# A nanobody against a CoA-binding domain-containing protein

Target sequence: MSEAPRINATDEEIERLLKEAKVVAVVGVSRDPTKASHIVAQYLRQHYRTYFVNPNADEIMGEKCYPSLKALPEVPDIVDVFRPPNAVPPVVDDAIEVGAKAVWLQLGIVNDAAAQKARDAGLTVVQDRCLMVEHQRLRSAGKL

Starting nanobody (both chains numbered sequentially, without an antibody scheme): EVQLVESGGGLVQAGGSLRLSCVASGITLYNRVLAWYRQPPGNERDWVATIYYNVTNLADSVKGRFTVSRDNAKNTLYLQMNSLEPEDTATYYCWDDRKEIWGQGTLVTVSS

A model of the two together, with the target as the first chain:
Amino acid sequence: MSEAPRINATDEEIERLLKEAKVVAVVGVSRDPTKASHIVAQYLRQHYRTYFVNPNADEIMGEKCYPSLKALPEVPDIVDVFRPPNAVPPVVDDAIEVGAKAVWLQLGIVNDAAAQKARDAGLTVVQDRCLMVEHQRLRSAGKL
Amino acid sequence: EVQLVESGGGLVQAGGSLRLSCVASGITLYNRVLAWYRQPPGNERDWVATIYYNVTNLADSVKGRFTVSRDNAKNTLYLQMNSLEPEDTATYYCWDDRKEIWGQGTLVTVSS
């Protein structure tokens, strides 16, 4: 049985977030072009200043990979997470520490405890949704 | 049960075209990463193309000659292959990333 996330931003909060954001960090980006993390990162580079976080790679798509959110040269507005649910908590902890505005857990990724922690710290939280799809929907509606 | 079934392969002269189909059952294709791979005789499987929602990527060796598309109503993934070369000879497979499953493959032979 699937479990729906209990913590999630509203459509209005998502619209505001995507309109106001300038910097996105993609955590768990893959060099494998068949992975959602690669495809979404490629899309986001066209719309936001985008950083890649992957401690296991030096470079992906010709862009530097950083070992952690703490190593980034600027604070991301959105931390876009492609990590399994059990690896989400340390990413959320780092997002809070660096002062990100939002944590976005991609499609199929839910961790309500970590999401609650981020929300309690004042971050906007999205779970189990694709940032690329939401961005495309809002663009086609003339809202981005 | 999830199945992917490829079809459309065959023998074609160099410079010709073929369209491969991959029909899915047991899943809907809309929100999935889907890919085409090919395995030349005696070699490893090589990535050919990926589609996720409306974004596509193609391997450099096939850019400008191949396109990948999806028909959600027919639950079918396509690979359009134009300007075929003998080096394109391979068994072509579709792949669903989420289930990590392959189809049975369809053989494409390009004669010089």

Every structure and binding outcome here is a computational prediction, not a measurement.

## CDR1 and CDR3

Q: Could you tell me whether the binder edits Arg32→His/Glu100→Lys are likely to hurt the interaction?

A: No, they are predicted to help, and this mutant becomes the template, the best design so far and the basis for further edits. The contacts do not explain why. Position 32 in CDR1 has no steady contact before or after. In CDR3, Glu100 has none either, while Lys100 puts a positive charge near the target's Lys35, normally a repulsive arrangement. The binder's Thr50 also loses contact with target Thr34.

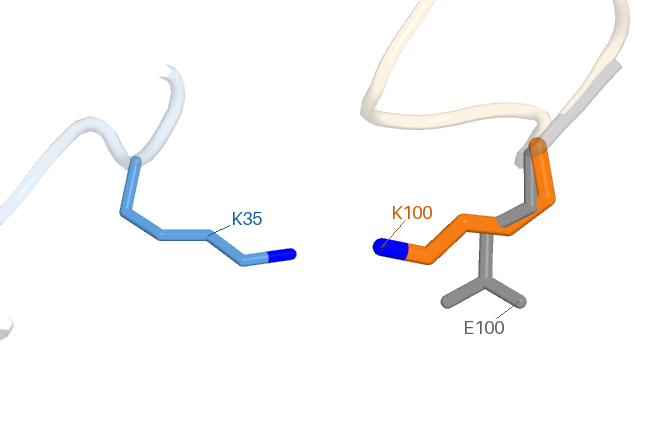
Glu100→Lys beside target Lys35, with the old side chain in gray, the new one in orange and the target in blue. Only one of the repeated predictions is pictured each time, with dashes for its possible hydrogen bonds; some don't hold up in repeat predictions, and the text doesn't count them.

## CDR2, between target Ile39 and Gln136

Q: Is Thr50→Val/Tyr52→Gln predicted to strengthen or weaken binding?

A: It is predicted to weaken it greatly, so the template stays. In the template, Thr50 rests against target Ile39, and the Tyr52 ring covers the target's Ala36, Ile39, Val40, Cys130 and Met132. The mutant cannot be placed reliably on the target. A flexible, polar glutamine is probably a poor cover for that nonpolar patch, but valine also removes the hydroxyl at 50, and either edit could be responsible.

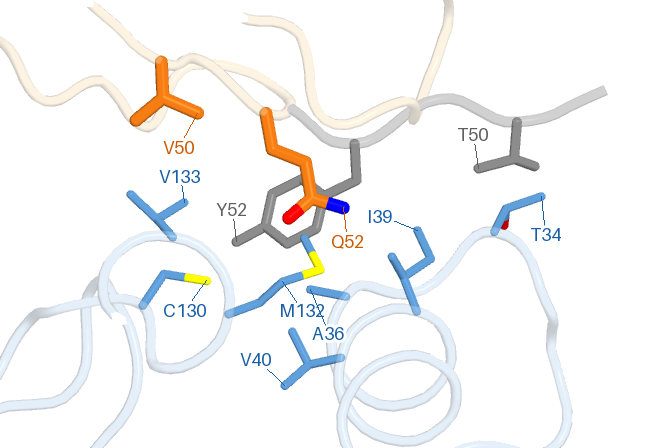
Thr50→Val/Tyr52→Gln, with target residues including Ala36, Ile39, Val40 and Met132.

Q: Would Tyr53→Asp help or hurt the interaction?

A: It would hurt badly, according to the prediction, and is dropped. Tyr53 lies against the target's Cys130, Met132 and Val133, whereas the aspartate mutant yields no trustworthy arrangement. A short, charged side chain likely gives up the ring's packing and is costly to shield from water among these hydrophobic neighbors.

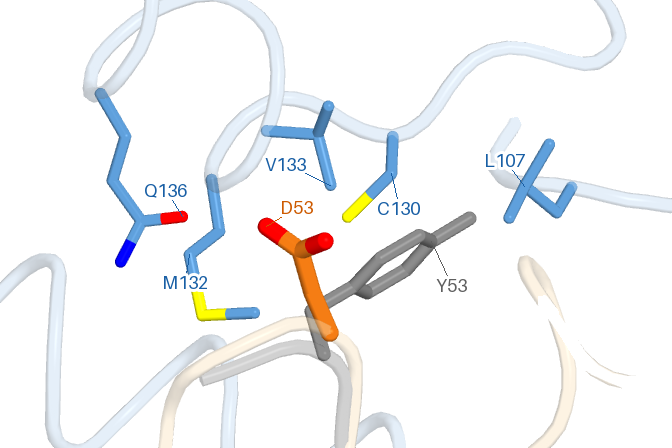
Tyr53→Asp, with target Leu107, Cys130, Met132, Val133 and Gln136.

Q: Is it true, as my colleague thinks, that Tyr53→Phe binds more poorly than the template?

A: No, it is predicted to bind more strongly and becomes the template. Phenylalanine keeps the contacts with target Cys130, Met132 and Val133 and adds Leu107. Only a hydroxyl is removed, which suggests that this spot prefers a wholly nonpolar ring.

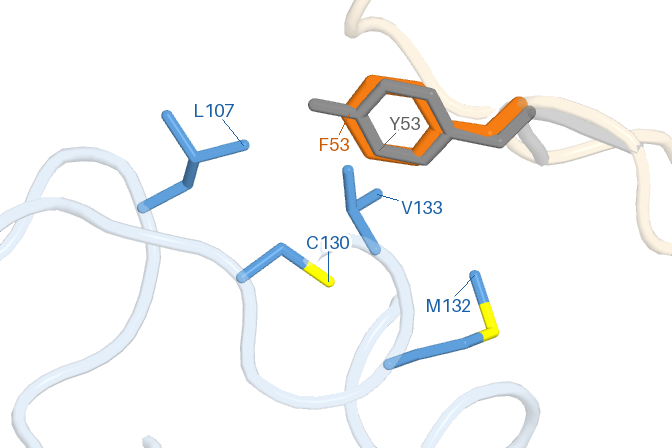
Tyr53→Phe among target Leu107, Cys130, Met132 and Val133.

Q: Does Val55→Ser/Asn57→Leu strengthen binding?

A: Yes, predicted binding improves, and both edits are carried forward. Val55 touches target Ile39 and Met132; serine keeps Met132 and exchanges Ile39 for a hydrogen bond to Gln136. Position 57 makes the opposite trade, as leucine packs against target Gln42 where asparagine hydrogen-bonds to it. This mutant alone cannot show which trade pays.

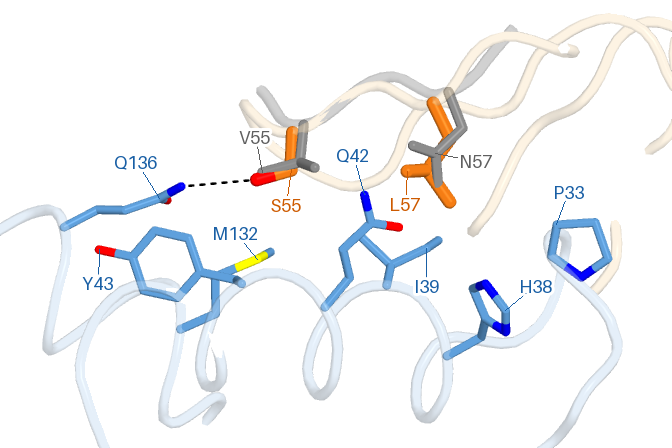
Val55→Ser/Asn57→Leu, with target residues including Ile39, Gln42, Met132 and Gln136.

## CDR2 and the CDR3 position facing target Lys35

Q: Rank Phe53→Ile/Asp97→Gln against the template: which binds more strongly?

A: The template, by a wide predicted margin, so it stays. Isoleucine keeps only Val133 of the ring's target partners, losing Leu107 and Met132. In CDR3, Gln97 still touches target Lys35 but, being neutral, cannot form the aspartate's salt bridge. The binder's Lys100 no longer sits near Lys35 either. Lost packing and lost charge pairing are both plausible causes.

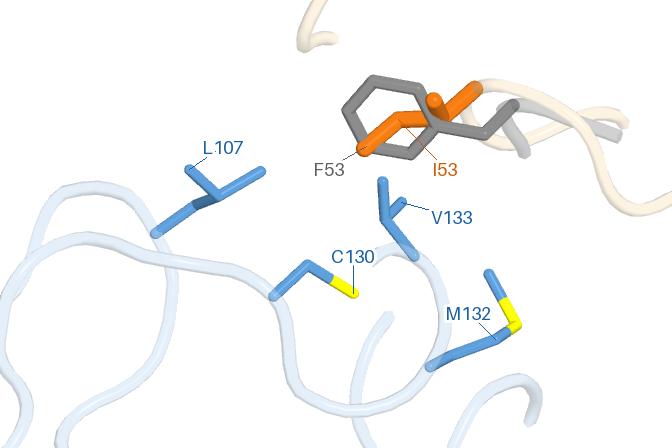
Phe53→Ile, with target Leu107, Cys130, Met132 and Val133.

Q: Could you let me know whether Asn54→Ser/Asp97→Glu is likely to hurt the interaction?

A: No, it should help, by the prediction, and this mutant is the new template. The contacts show no clear reason. Both residues at 54 only graze target Gln136, and both acids at 97 lie against target Lys35 and form a salt bridge with it. Glutamate's extra carbon may make the lysine easier to reach, but its effect cannot be separated from the serine's.

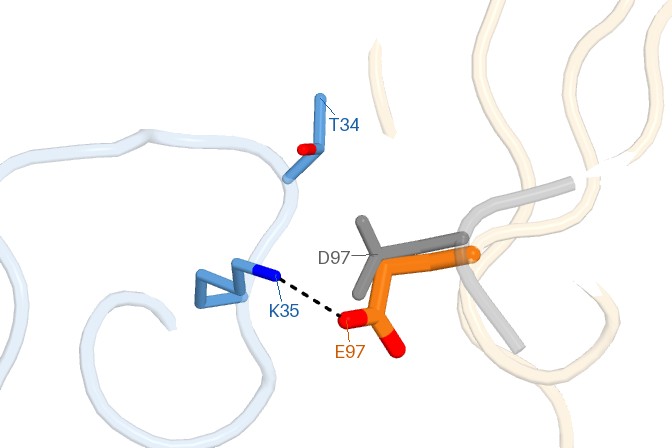
Asp97→Glu beside target Thr34 and Lys35.

Q: Is Leu57→Val/Glu97→Asp predicted to strengthen or weaken binding?

A: It is predicted to weaken it, and neither edit is kept. In this template Leu57 rests on target Pro33, while the shorter valine loses that contact and just brushes Ile39 and Gln42. Asp97 retains the salt bridge to target Lys35 without glutamate's packing against it. Both side chains lose a carbon, so reduced reach at either could account for the result.

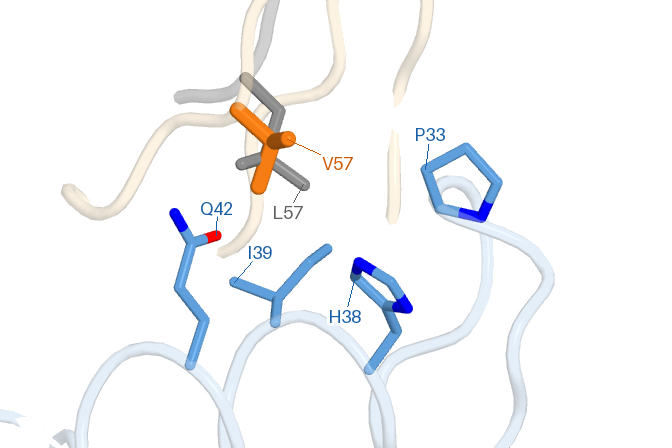
Leu57→Val, with target Pro33, His38, Ile39 and Gln42.

## CDR2 along the target's Ile39 helix

Q: Would Ser55→Val help or hurt?

A: Neither, really: predicted binding is about the same, and the template keeps serine. Valine gives up the hydrogen bond to target Gln136, regains Ile39 and still touches Met132. The two options seem to balance, which hints that the earlier paired gain owes more to Leu57 than to Ser55.

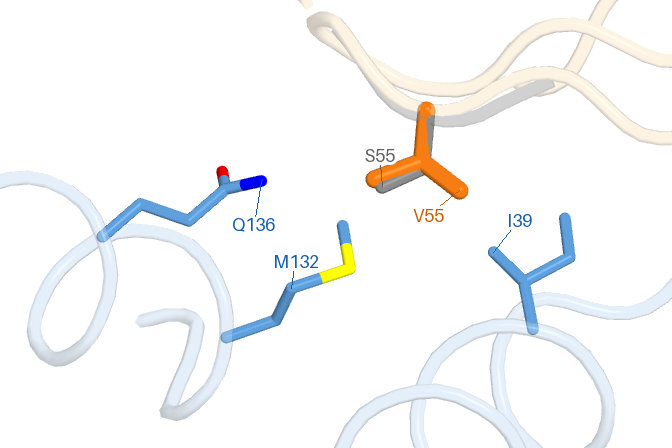
Ser55→Val, with target Ile39, Met132 and Gln136.

Q: My colleague thinks Leu57→His binds more poorly than the template. Do you agree?

A: Yes, it is predicted to bind far more poorly and is set aside. Histidine leaves the leucine's contact with target Pro33, packs against Ile39 and Gln42, and hydrogen-bonds to Gln42. Those contacts look reasonable and do not explain so large a drop. Perhaps a rigid, polar ring fits here less well than an aliphatic chain.

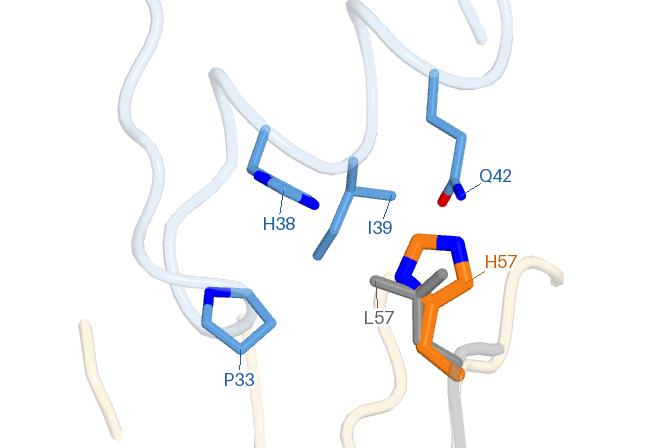
Leu57→His, with target Pro33, His38, Ile39 and Gln42.

Q: Does Phe53→Ile/Ser55→Tyr strengthen binding?

A: No, predicted binding is much weaker, and the template is unchanged. Ile53 again holds only target Val133, losing Leu107, Cys130 and Met132, and the binder's Asn31 also loses Leu107. Tyr55 packs against target Ile39, Tyr43 and Met132 and hydrogen-bonds to Gln46 instead of Gln136. Both mutants with Ile53 fare badly, which casts suspicion on losing the ring, but that edit is never tested alone and the bulky tyrosine may contribute.

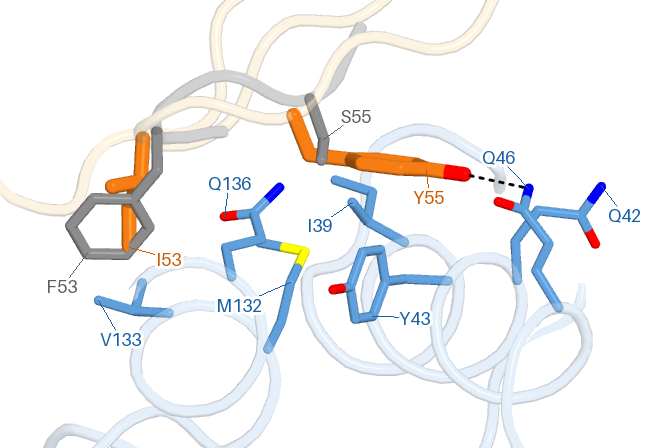
Phe53→Ile/Ser55→Tyr, with target residues including Ile39, Tyr43, Gln46, Met132 and Val133.

Q: Which binds more strongly, Thr50→Lys or the template?

A: The template is predicted to be far stronger and is retained. Its Thr50 hydrogen-bonds to the backbone of target Pro33 and touches Ile39. With lysine, no dependable complex emerges. A long, charged chain probably lacks room where a short hydroxyl side chain meets the target's backbone.

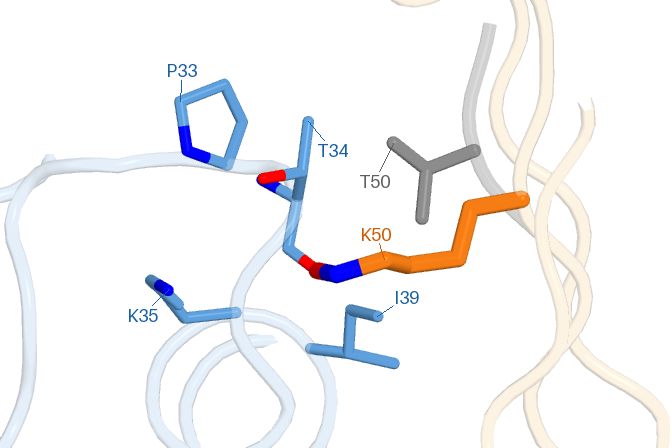
Thr50→Lys, with target Pro33, Thr34, Lys35 and Ile39.

Q: Would you tell me whether Thr50→Ser is likely to hurt the interaction?

A: No, it is expected to help, and it enters the template. Serine preserves the hydrogen bond to the target's Pro33 backbone, while the Ile39 contact goes along with threonine's methyl group. The position seems to favor a hydroxyl with little bulk around it, a reading that also fits the lysine and valine mutants.

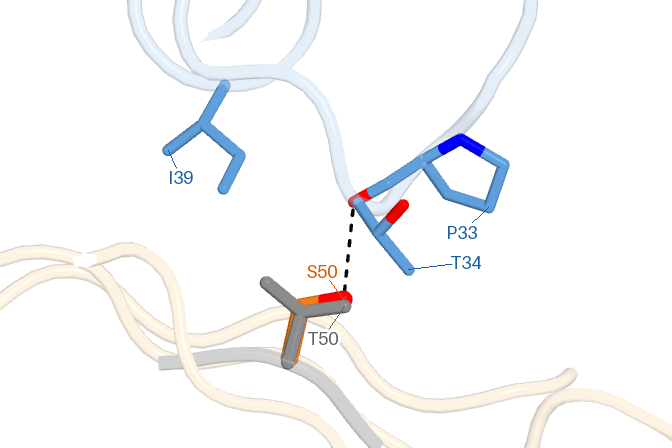
Thr50→Ser near target Pro33, Thr34 and Ile39.

Q: Is Tyr52→Phe predicted to strengthen or weaken binding?

A: Neither; predicted binding stays about the same, and tyrosine remains. Both rings cover target Ala36, Ile39, Val40 and Met132. The ring appears to do the work, and removing the hydroxyl brings none of the benefit seen at position 53.

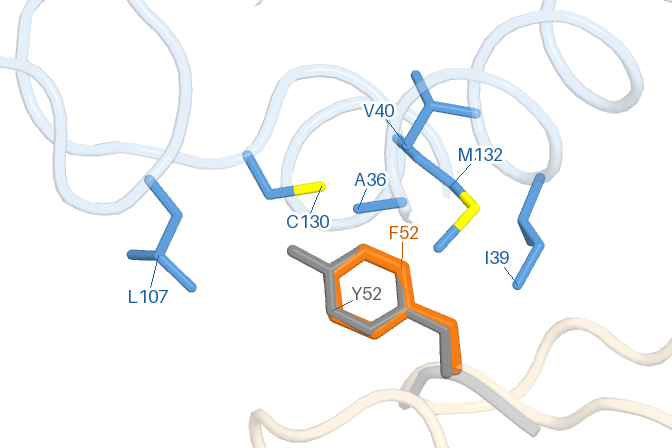
Tyr52→Phe, with target residues including Ala36, Ile39, Val40 and Met132.

## CDR1 and CDR3 at target Thr34 and Lys35

Q: Would Val33→Ile/Glu97→Leu help or hurt?

A: The pair is predicted to hurt severely and is not adopted. In the template, Val33 of CDR1 sits against target Thr34, Ala36 and Ile39, while Glu97 touches Thr34 and forms its salt bridge with Lys35. The mutant's position on the target is uncertain. Leucine cannot pair with the lysine's charge, and the larger isoleucine may crowd its neighbors; either could be the cause.

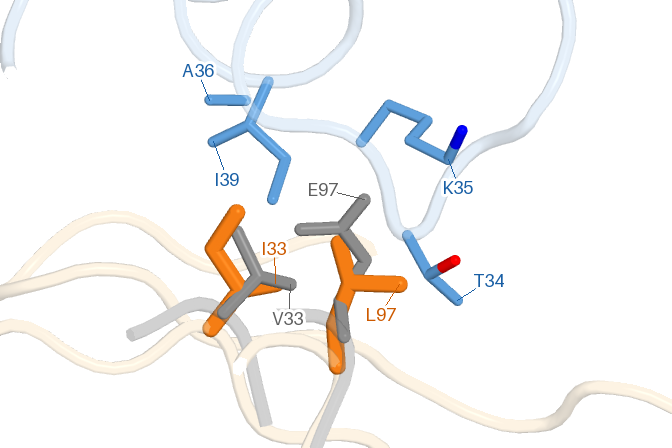
Val33→Ile/Glu97→Leu, with target Thr34, Lys35, Ala36 and Ile39.

## The whole interface

The best design carries Arg32→His/Thr50→Ser/Tyr53→Phe/Asn54→Ser/Val55→Ser/Asn57→Leu/Asp97→Glu/Glu100→Lys. It is predicted to bind far better than the starting nanobody, with a confidently modelled interface.

Its sequence: EVQLVESGGGLVQAGGSLRLSCVASGITLYNHVLAWYRQPPGNERDWVASIYFSSTLLADSVKGRFTVSRDNAKNTLYLQMNSLEPEDTATYYCWDERKKIWGQGTLVTVSS

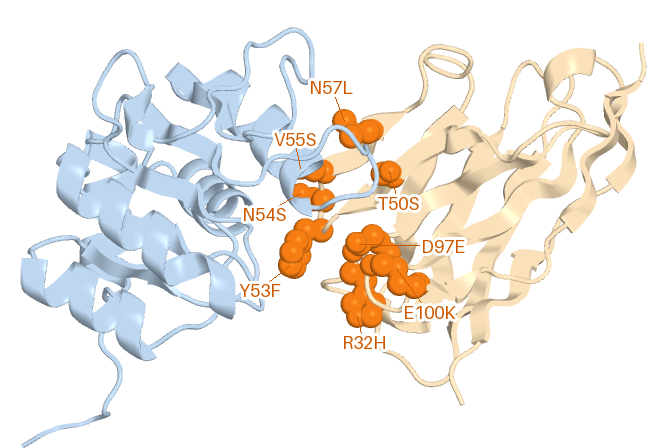
The final complex, with the target in pale blue, the binder in pale orange and the side chains that differ from the start as orange spheres.

The predictions favor two aromatic rings in CDR2 over the target's hydrophobic surface. Binder position 52 takes tyrosine or phenylalanine against Ala36, Ile39, Val40 and Met132, and position 53 does best with phenylalanine against Leu107, Cys130, Met132 and Val133.

At the target's Pro33 to Lys35 loop, they favor a small hydroxyl at binder position 50, preferably serine, for the Pro33 backbone, and an acid at 97, probably glutamate, for Lys35. The binder's Val33 and framework residues Tyr37 and Trp47 also pack against this loop.

Around the edge, binder position 55 accepts serine or valine, and leucine looks best at 57, where it ends up against target Ile39 and Gln42. Ser54 hydrogen-bonds to target Gln136 in the final model, though its individual value, like that of His32 and Lys100, is unresolved.

The clearest things to avoid in the binder are aspartate at 53, lysine at 50 and histidine at 57. On evidence from paired edits only, the predictions also discourage replacing either ring with a nonaromatic side chain or removing the negative charge at 97.